Q: What surface of the target does the binder cover?

A: The target is a DUF2383 domain-containing protein from Parapedobacter, possibly just one domain of it. The minibinder's first two helices cover a helical face and an adjoining loop, where hydrophobic side chains lie among polar and charged ones. All structures and binding effects here are computed, not measured.

Q: These are the starting sequences.

Target: MENLNITMECLHDLVAFHTERIKGYETLLTALPPESQHLTTLFDAFIKQSVDMKAELLGAAGAVWGAGEKQAQQQGKFGLAWSVVKAVFSSRMPTYPLEKCKSGENALLIAYHSIEGTEGLHPSVRTLVNRQKREVIDARDWIVPFERRGTPPSHRQLATVS

Binder: DELKRKFFEKLFNAFTSLIYEFLEKNGDDEKAQEKFLKILEAFDKGDFSFEDLLKLIDEEIKDSDPEIKEFLEKFRKAVKEAEKEYEEEKKKKQ

Predicted complex (target, then binder):
């Protein structure tokens, strides 16, 4: 049923996708124009999310194989997901920071879909991947206030008003 | 042109969102992936053209299974709406 090689390939690919997500947001942060400086909070939150999720994935990889971060480069290729990630962060793409953020989050979800559907995942890794995917989906709500020029909505989930 | 880049980024966002929606509904599909990659190449050209993108979409529709055709028609609609909005905003800046 489960396949340790397939499980490790999936874990390494997700670690690599989060590495690219962090790198992408760090790049955006260093080049933010003055009118977009309010996006710093949003991008920092996505970086922190990826740092935490990457640590969880590396921990799971260690538990399954006893392997470290070096194993993250072992496979490195899920065709469509990697093609979308590369396109998001290509220097040939015209860039608006918030639209690039949305496209990057879509790319990450495409990656999670591909891995979530993989046969032979260790059950504990499938549970982790499913939870992380749900958290990434939910985190898209963080973008909504910044679409309105950084003015937070009066939603309970933002804890600005009861 | 900066205005054209704005709509290019919006279309790329729409495209990637539609890919995710397709995968969640239909699962992995090798024929769909091939068409997604062809459209991704259009975004990577460095010179954006609504006309070229619409032409590519129309070519890819011809041999597509129904679920892939539905995807392509949704994206085609998004491209045409973006072109209309681009032309309207372009007039305002004149």

What does the first trial, E24->K/F43->D, do to the binder?

A: It is predicted to be strongly deleterious, leaving no reliable pose. E24 in helix 1 hydrogen-bonds to target H113 and forms a salt bridge with K133, which lysine would probably repel. F43 in helix 2 has no stable target contact, but aspartate could disturb the fold. Either substitution may be responsible.

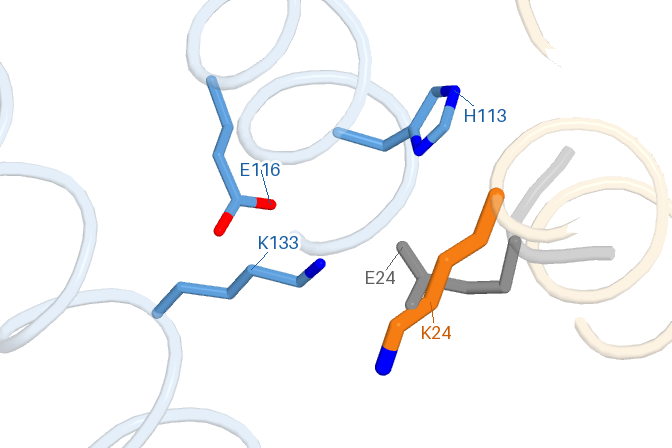
E24->K overlaid on the parent pose near target H113, E116 and K133, with the old side chain gray, the new one orange and target residues blue. Dashes in these pictures mark polar contacts in a single prediction; a bond that most other predictions lack is treated as absent in the text.

Q: What about R5->K/F12->G, both in helix 1?

A: Computed binding falls sharply, and no dependable pose emerges. R5 rests against target P94, and F12 against A87, V88, M93 and S103. Lysine keeps the charge, while glycine removes a hydrophobic side chain and weakens helices, making it the likelier, though unproven, cause.

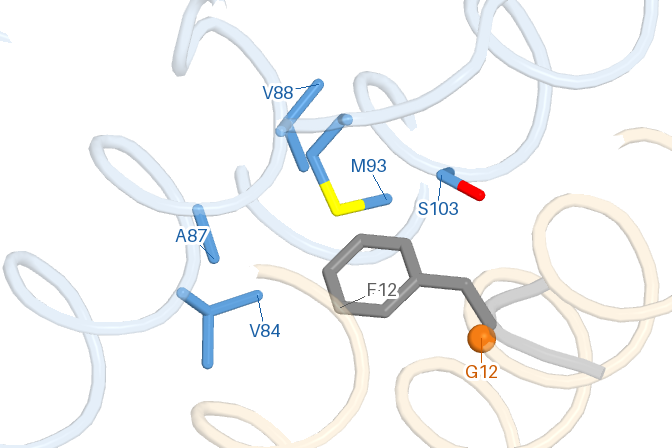
F12->G overlaid on the parent pose near target V84, A87, V88, M93 and S103.

Q: And R5->V/D28->I?

A: The pair is predicted to be deleterious. V5 gives up target P94 and only grazes T95 and Y96. Binder loop residue 28 stays peripheral, brushing target S114 and G117 instead of H113. Binder T16 also loses target V84, and E24 its hydrogen bond to H113, so the cost may be indirect.

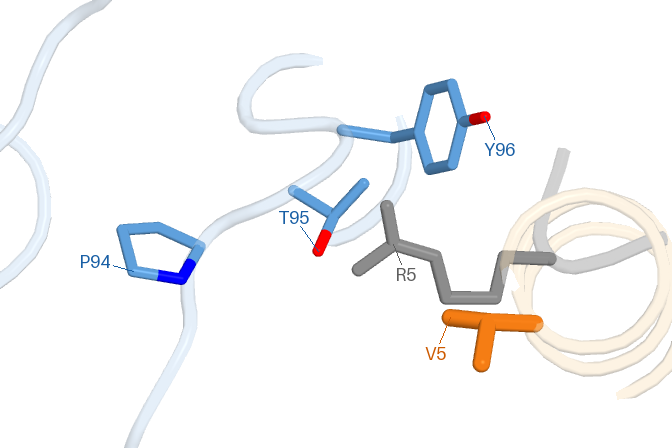
R5->V beside target P94, T95 and Y96.

Q: How does E9->D/Y20->K fare?

A: Computed binding drops steeply, with no trustworthy pose. In helix 1, E9 lies against target Y96 and E99, while Y20 covers L109 and I110 and hydrogen-bonds to K133. Aspartate shortens the reach, and lysine puts a positive charge near target K133. Both could hurt.

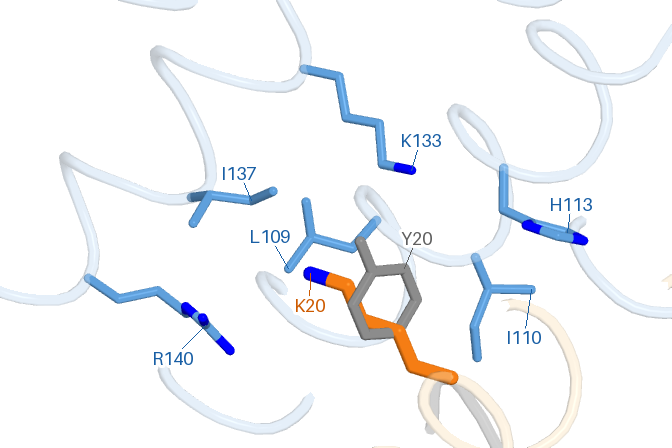
Y20->K overlaid on the parent pose near target L109, I110, H113, K133, I137 and R140.

Q: What happens with F12->L?

A: It is predicted to be beneficial and becomes the parent sequence. Leucine keeps target A87 and V88 but lets go of M93 and S103. A smaller hydrophobe may fit more easily here, although the contacts alone do not explain the gain.

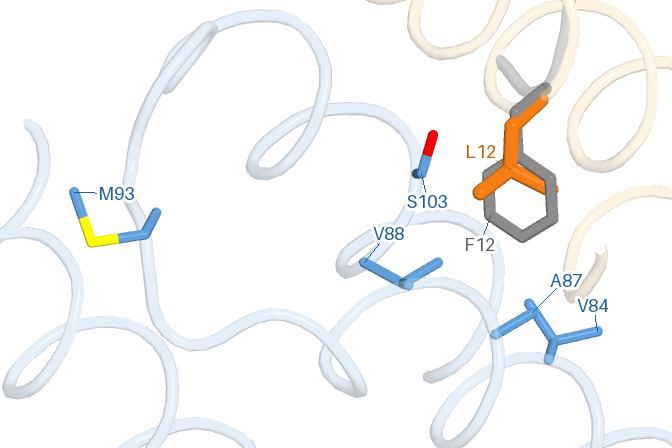
F12->L among target V84, A87, V88, M93 and S103.

Q: What about Q33->W/L37->K in helix 2?

A: Computed binding goes down. Both original residues touch target L80. Tryptophan still does, but lysine hardly reaches it, and binder D28 loses a hydrogen bond to target H113. Replacing a hydrophobic partner of L80 with a charge is a plausible cause.

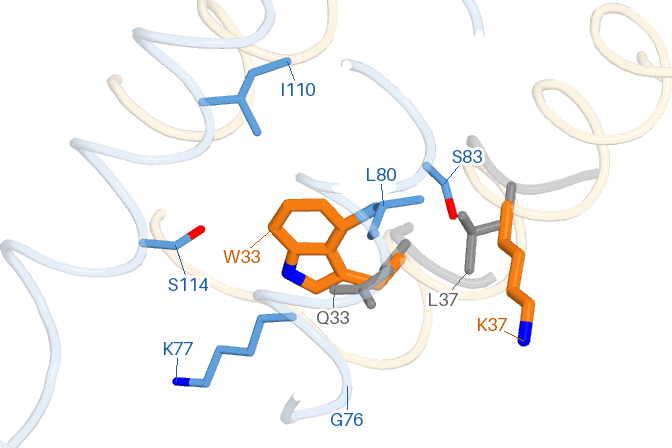
Q33->W/L37->K near target G76, K77, L80, S83, I110 and S114.

Q: And K6->Y/N13->V in helix 1?

A: Computed binding goes up, and both substitutions enter the parent sequence. Y6 meets target Y96 as lysine did, now ring against ring. V13 trades a hydrogen bond to target E99 for nonpolar contact, keeping K102 and the backbone hydrogen bonds to S103 and N106. Binder L12 also gains target S103. Better packing may explain the result, but neither substitution can be credited alone.

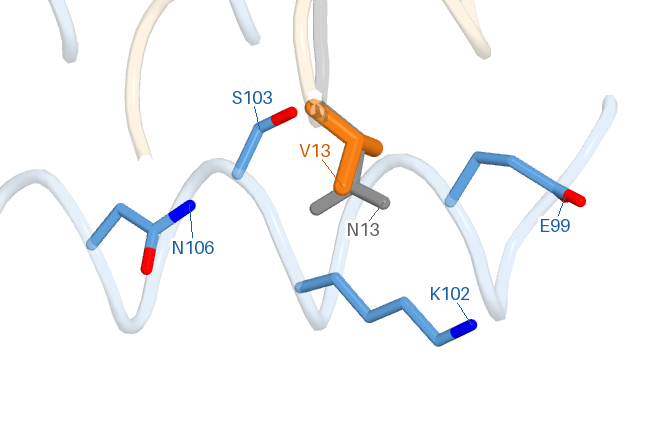
N13->V beside target E99, K102, S103 and N106.

Q: What does Y20->E do?

A: It is predicted to be highly deleterious, and the pose becomes uncertain. Tyrosine lies across target L109, I110 and K133. A smaller, charged side chain presumably covers that largely hydrophobic patch poorly.

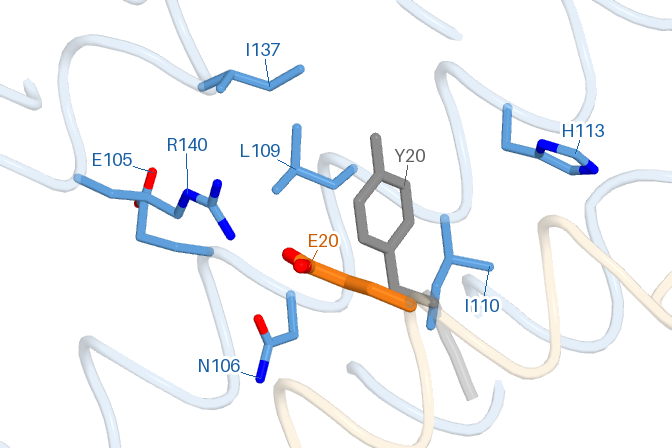
Y20->E overlaid on the parent pose near target E105, N106, L109, I110, H113, I137 and R140.

Q: And the combination L11->A/Y20->E?

A: Computed binding goes down, though a pose is retained. E20 touches target L109 and H113 and forms a salt bridge with R140, but loses I110 and K133. The new ion pair apparently cannot replace the ring. Neither residue at binder position 11 holds a target contact, so the milder drop is unexplained.

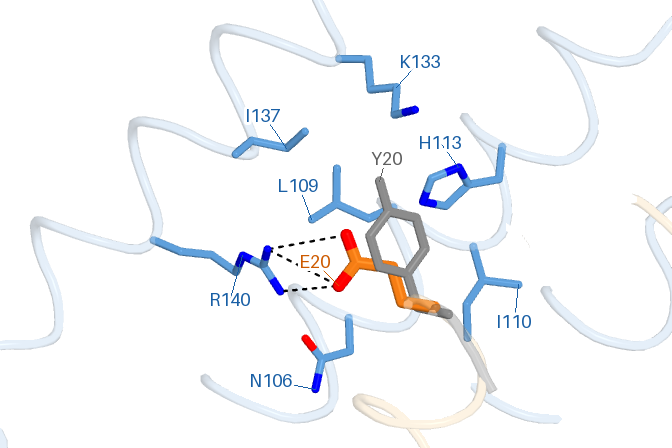
Y20->E near target N106, L109, I110, H113, K133, I137 and R140.

Q: How about R5->M/D44->Q?

A: This trial is predicted to be neutral, so the parent sequence stays. R5, now against target Y96, gives way to a methionine that just skims S91 and Y96. In helix 2, D44 only brushes target K86, whereas glutamine hydrogen-bonds to S83 and meets K86 and A87. The changes may cancel, or both may matter little.

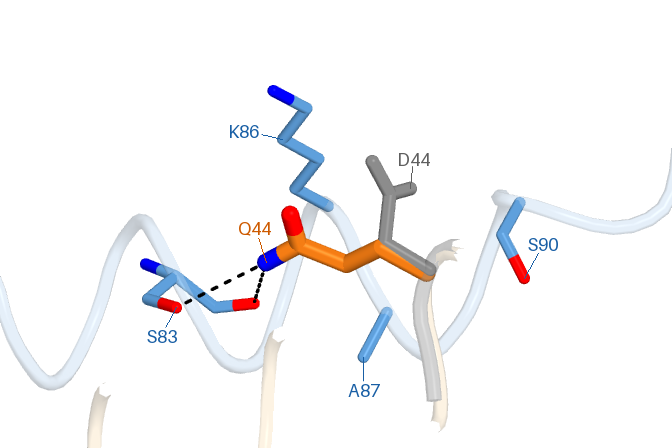
D44->Q beside target S83, K86, A87 and S90.

Q: What comes of E2->Y/I19->V in helix 1?

A: Computed binding is about level, and neither is kept. Y2 retains the backbone hydrogen bond to target Y96 but not the side-chain one. V19 holds target I110 and loses L80. The pose shifts and binder L12 leaves target S103, all at little apparent cost.

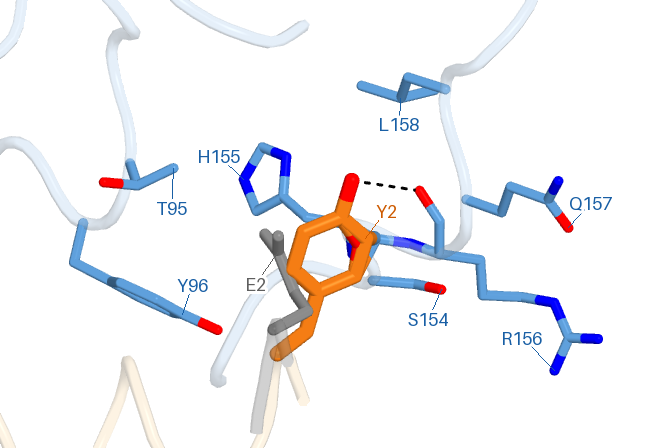
E2->Y near target T95, Y96 and S154 through L158.

Q: And L12->F/Q33->E?

A: The pair is predicted to be beneficial and is carried forward. In a shifted pose, the restored F12 keeps target V88 and S103, leaves A87 and reaches M93 and P94. Binder E9 gains those same loop residues and a hydrogen bond to the T95 backbone, losing a salt bridge with K100. E33 touches target L80 as glutamine did. Since leucine was favored earlier, the preference at position 12 may depend on context, or E33 may supply the gain.

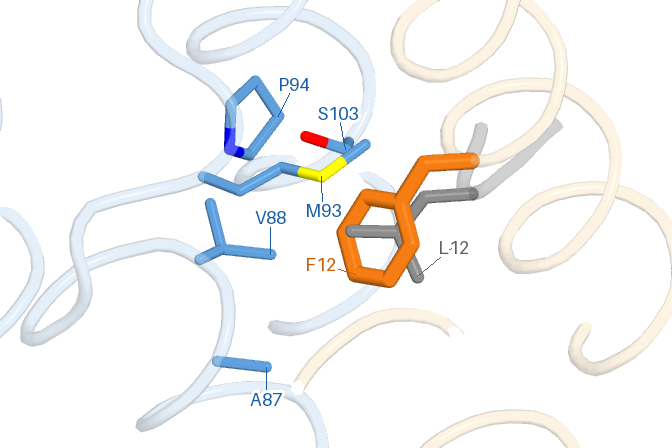
L12->F among target A87, V88, M93, P94 and S103.

Q: What does L23->I do?

A: Computed binding goes down. Near the end of helix 1, leucine touches target I110 and H113, while isoleucine keeps only H113. Neighboring binder E24 loses its hydrogen bond to H113 and salt bridge with K133. Branching closer to the backbone seems to spoil the local fit.

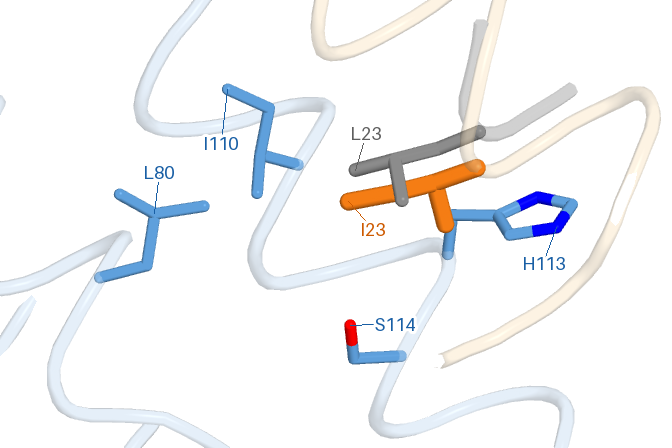
L23->I near target L80, I110, H113 and S114.

Q: What about D44->L/K92->A?

A: The predicted effect is neutral, leaving the parent sequence unchanged. L44 settles against target A87, which aspartate only grazes. Binder position 92, in helix 4, makes no lasting contact either way. Binder E9 swaps its contacts with target M93, P94 and T95 for the K100 salt bridge, perhaps offsetting any gain.

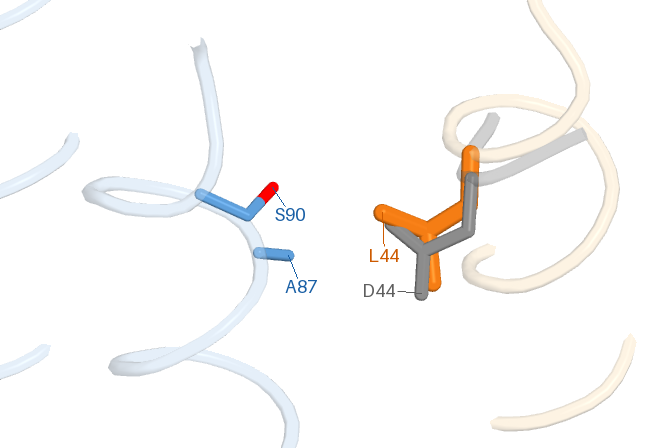
D44->L beside target A87 and S90.

Q: And I19->L/Y20->F?

A: Computed binding barely moves, and the pair is not adopted. L19 keeps target I110. F20 still covers L109 and I110, reaching I137 instead of K133. This suggests that the ring matters more than its hydroxyl.

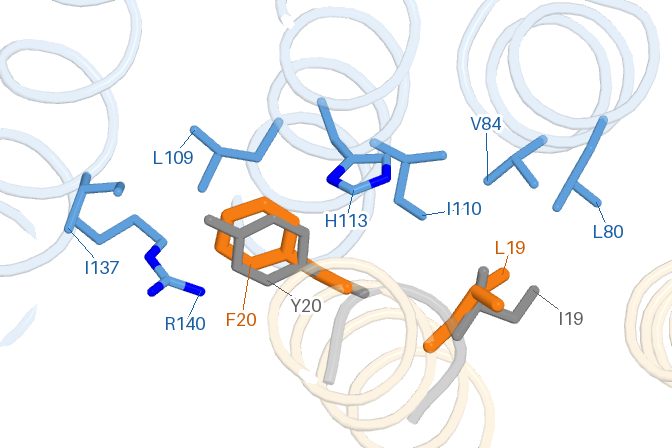
I19->L/Y20->F near target L80, V84, L109, I110, H113, I137 and R140.

Q: How does Y20->E/K92->A turn out?

A: It is predicted to be deleterious. E20 hydrogen-bonds to target H113 and pairs with R140, yet again gives up I110 and K133. Binder D28 loses its hydrogen bond to target H113, and A92 makes no steady contact. Once more, polar gains seem not to repay lost aromatic packing.

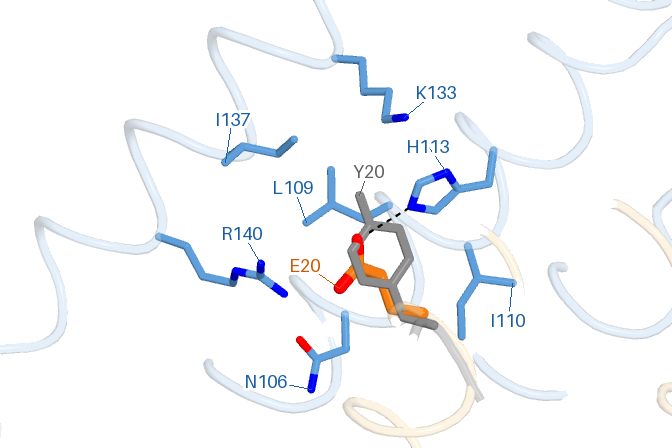
Y20->E near target N106, L109, I110, H113, K133, I137 and R140.

Q: Which design is best overall?

A: It is the one carrying K6->Y/N13->V/Q33->E, with phenylalanine back at position 12. Its predicted binding is far better than the starting design's, and its interface is modelled with confidence.

Final binder: DELKRYFFEKLFVAFTSLIYEFLEKNGDDEKAEEKFLKILEAFDKGDFSFEDLLKLIDEEIKDSDPEIKEFLEKFRKAVKEAEKEYEEEKKKKQ

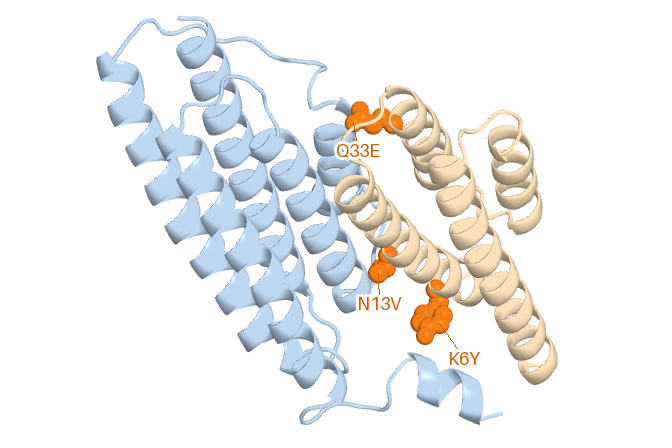
The final complex, with the target pale blue, the binder pale orange and side chains that differ from the start as orange spheres.

Q: What does this target want from a binder?

A: The predictions favor a hydrophobic stripe along helix 1: phenylalanine or leucine at 12 against target V88, an aliphatic residue at 19 against I110, an aromatic ring at 20 over L109 and I110, and leucine at 23 beside H113. Y6 and V13 are favored as a pair, facing target Y96 and the E99/K102 region. In helix 2, F36, L37 and L40 cover target L80, S83 and V84.

The best model adds polar anchors, from binder E9 to the target loop at T95, T16 to N106, and E24 to H113 and K133. Binder positions 2 and 44 appear tolerant.

The predictions argue against a charge at 20 or isoleucine at 23. Less certainly, since they appear only in pairs, they also disfavor glycine at 12, lysine at 24 or 37, and aspartate at 43.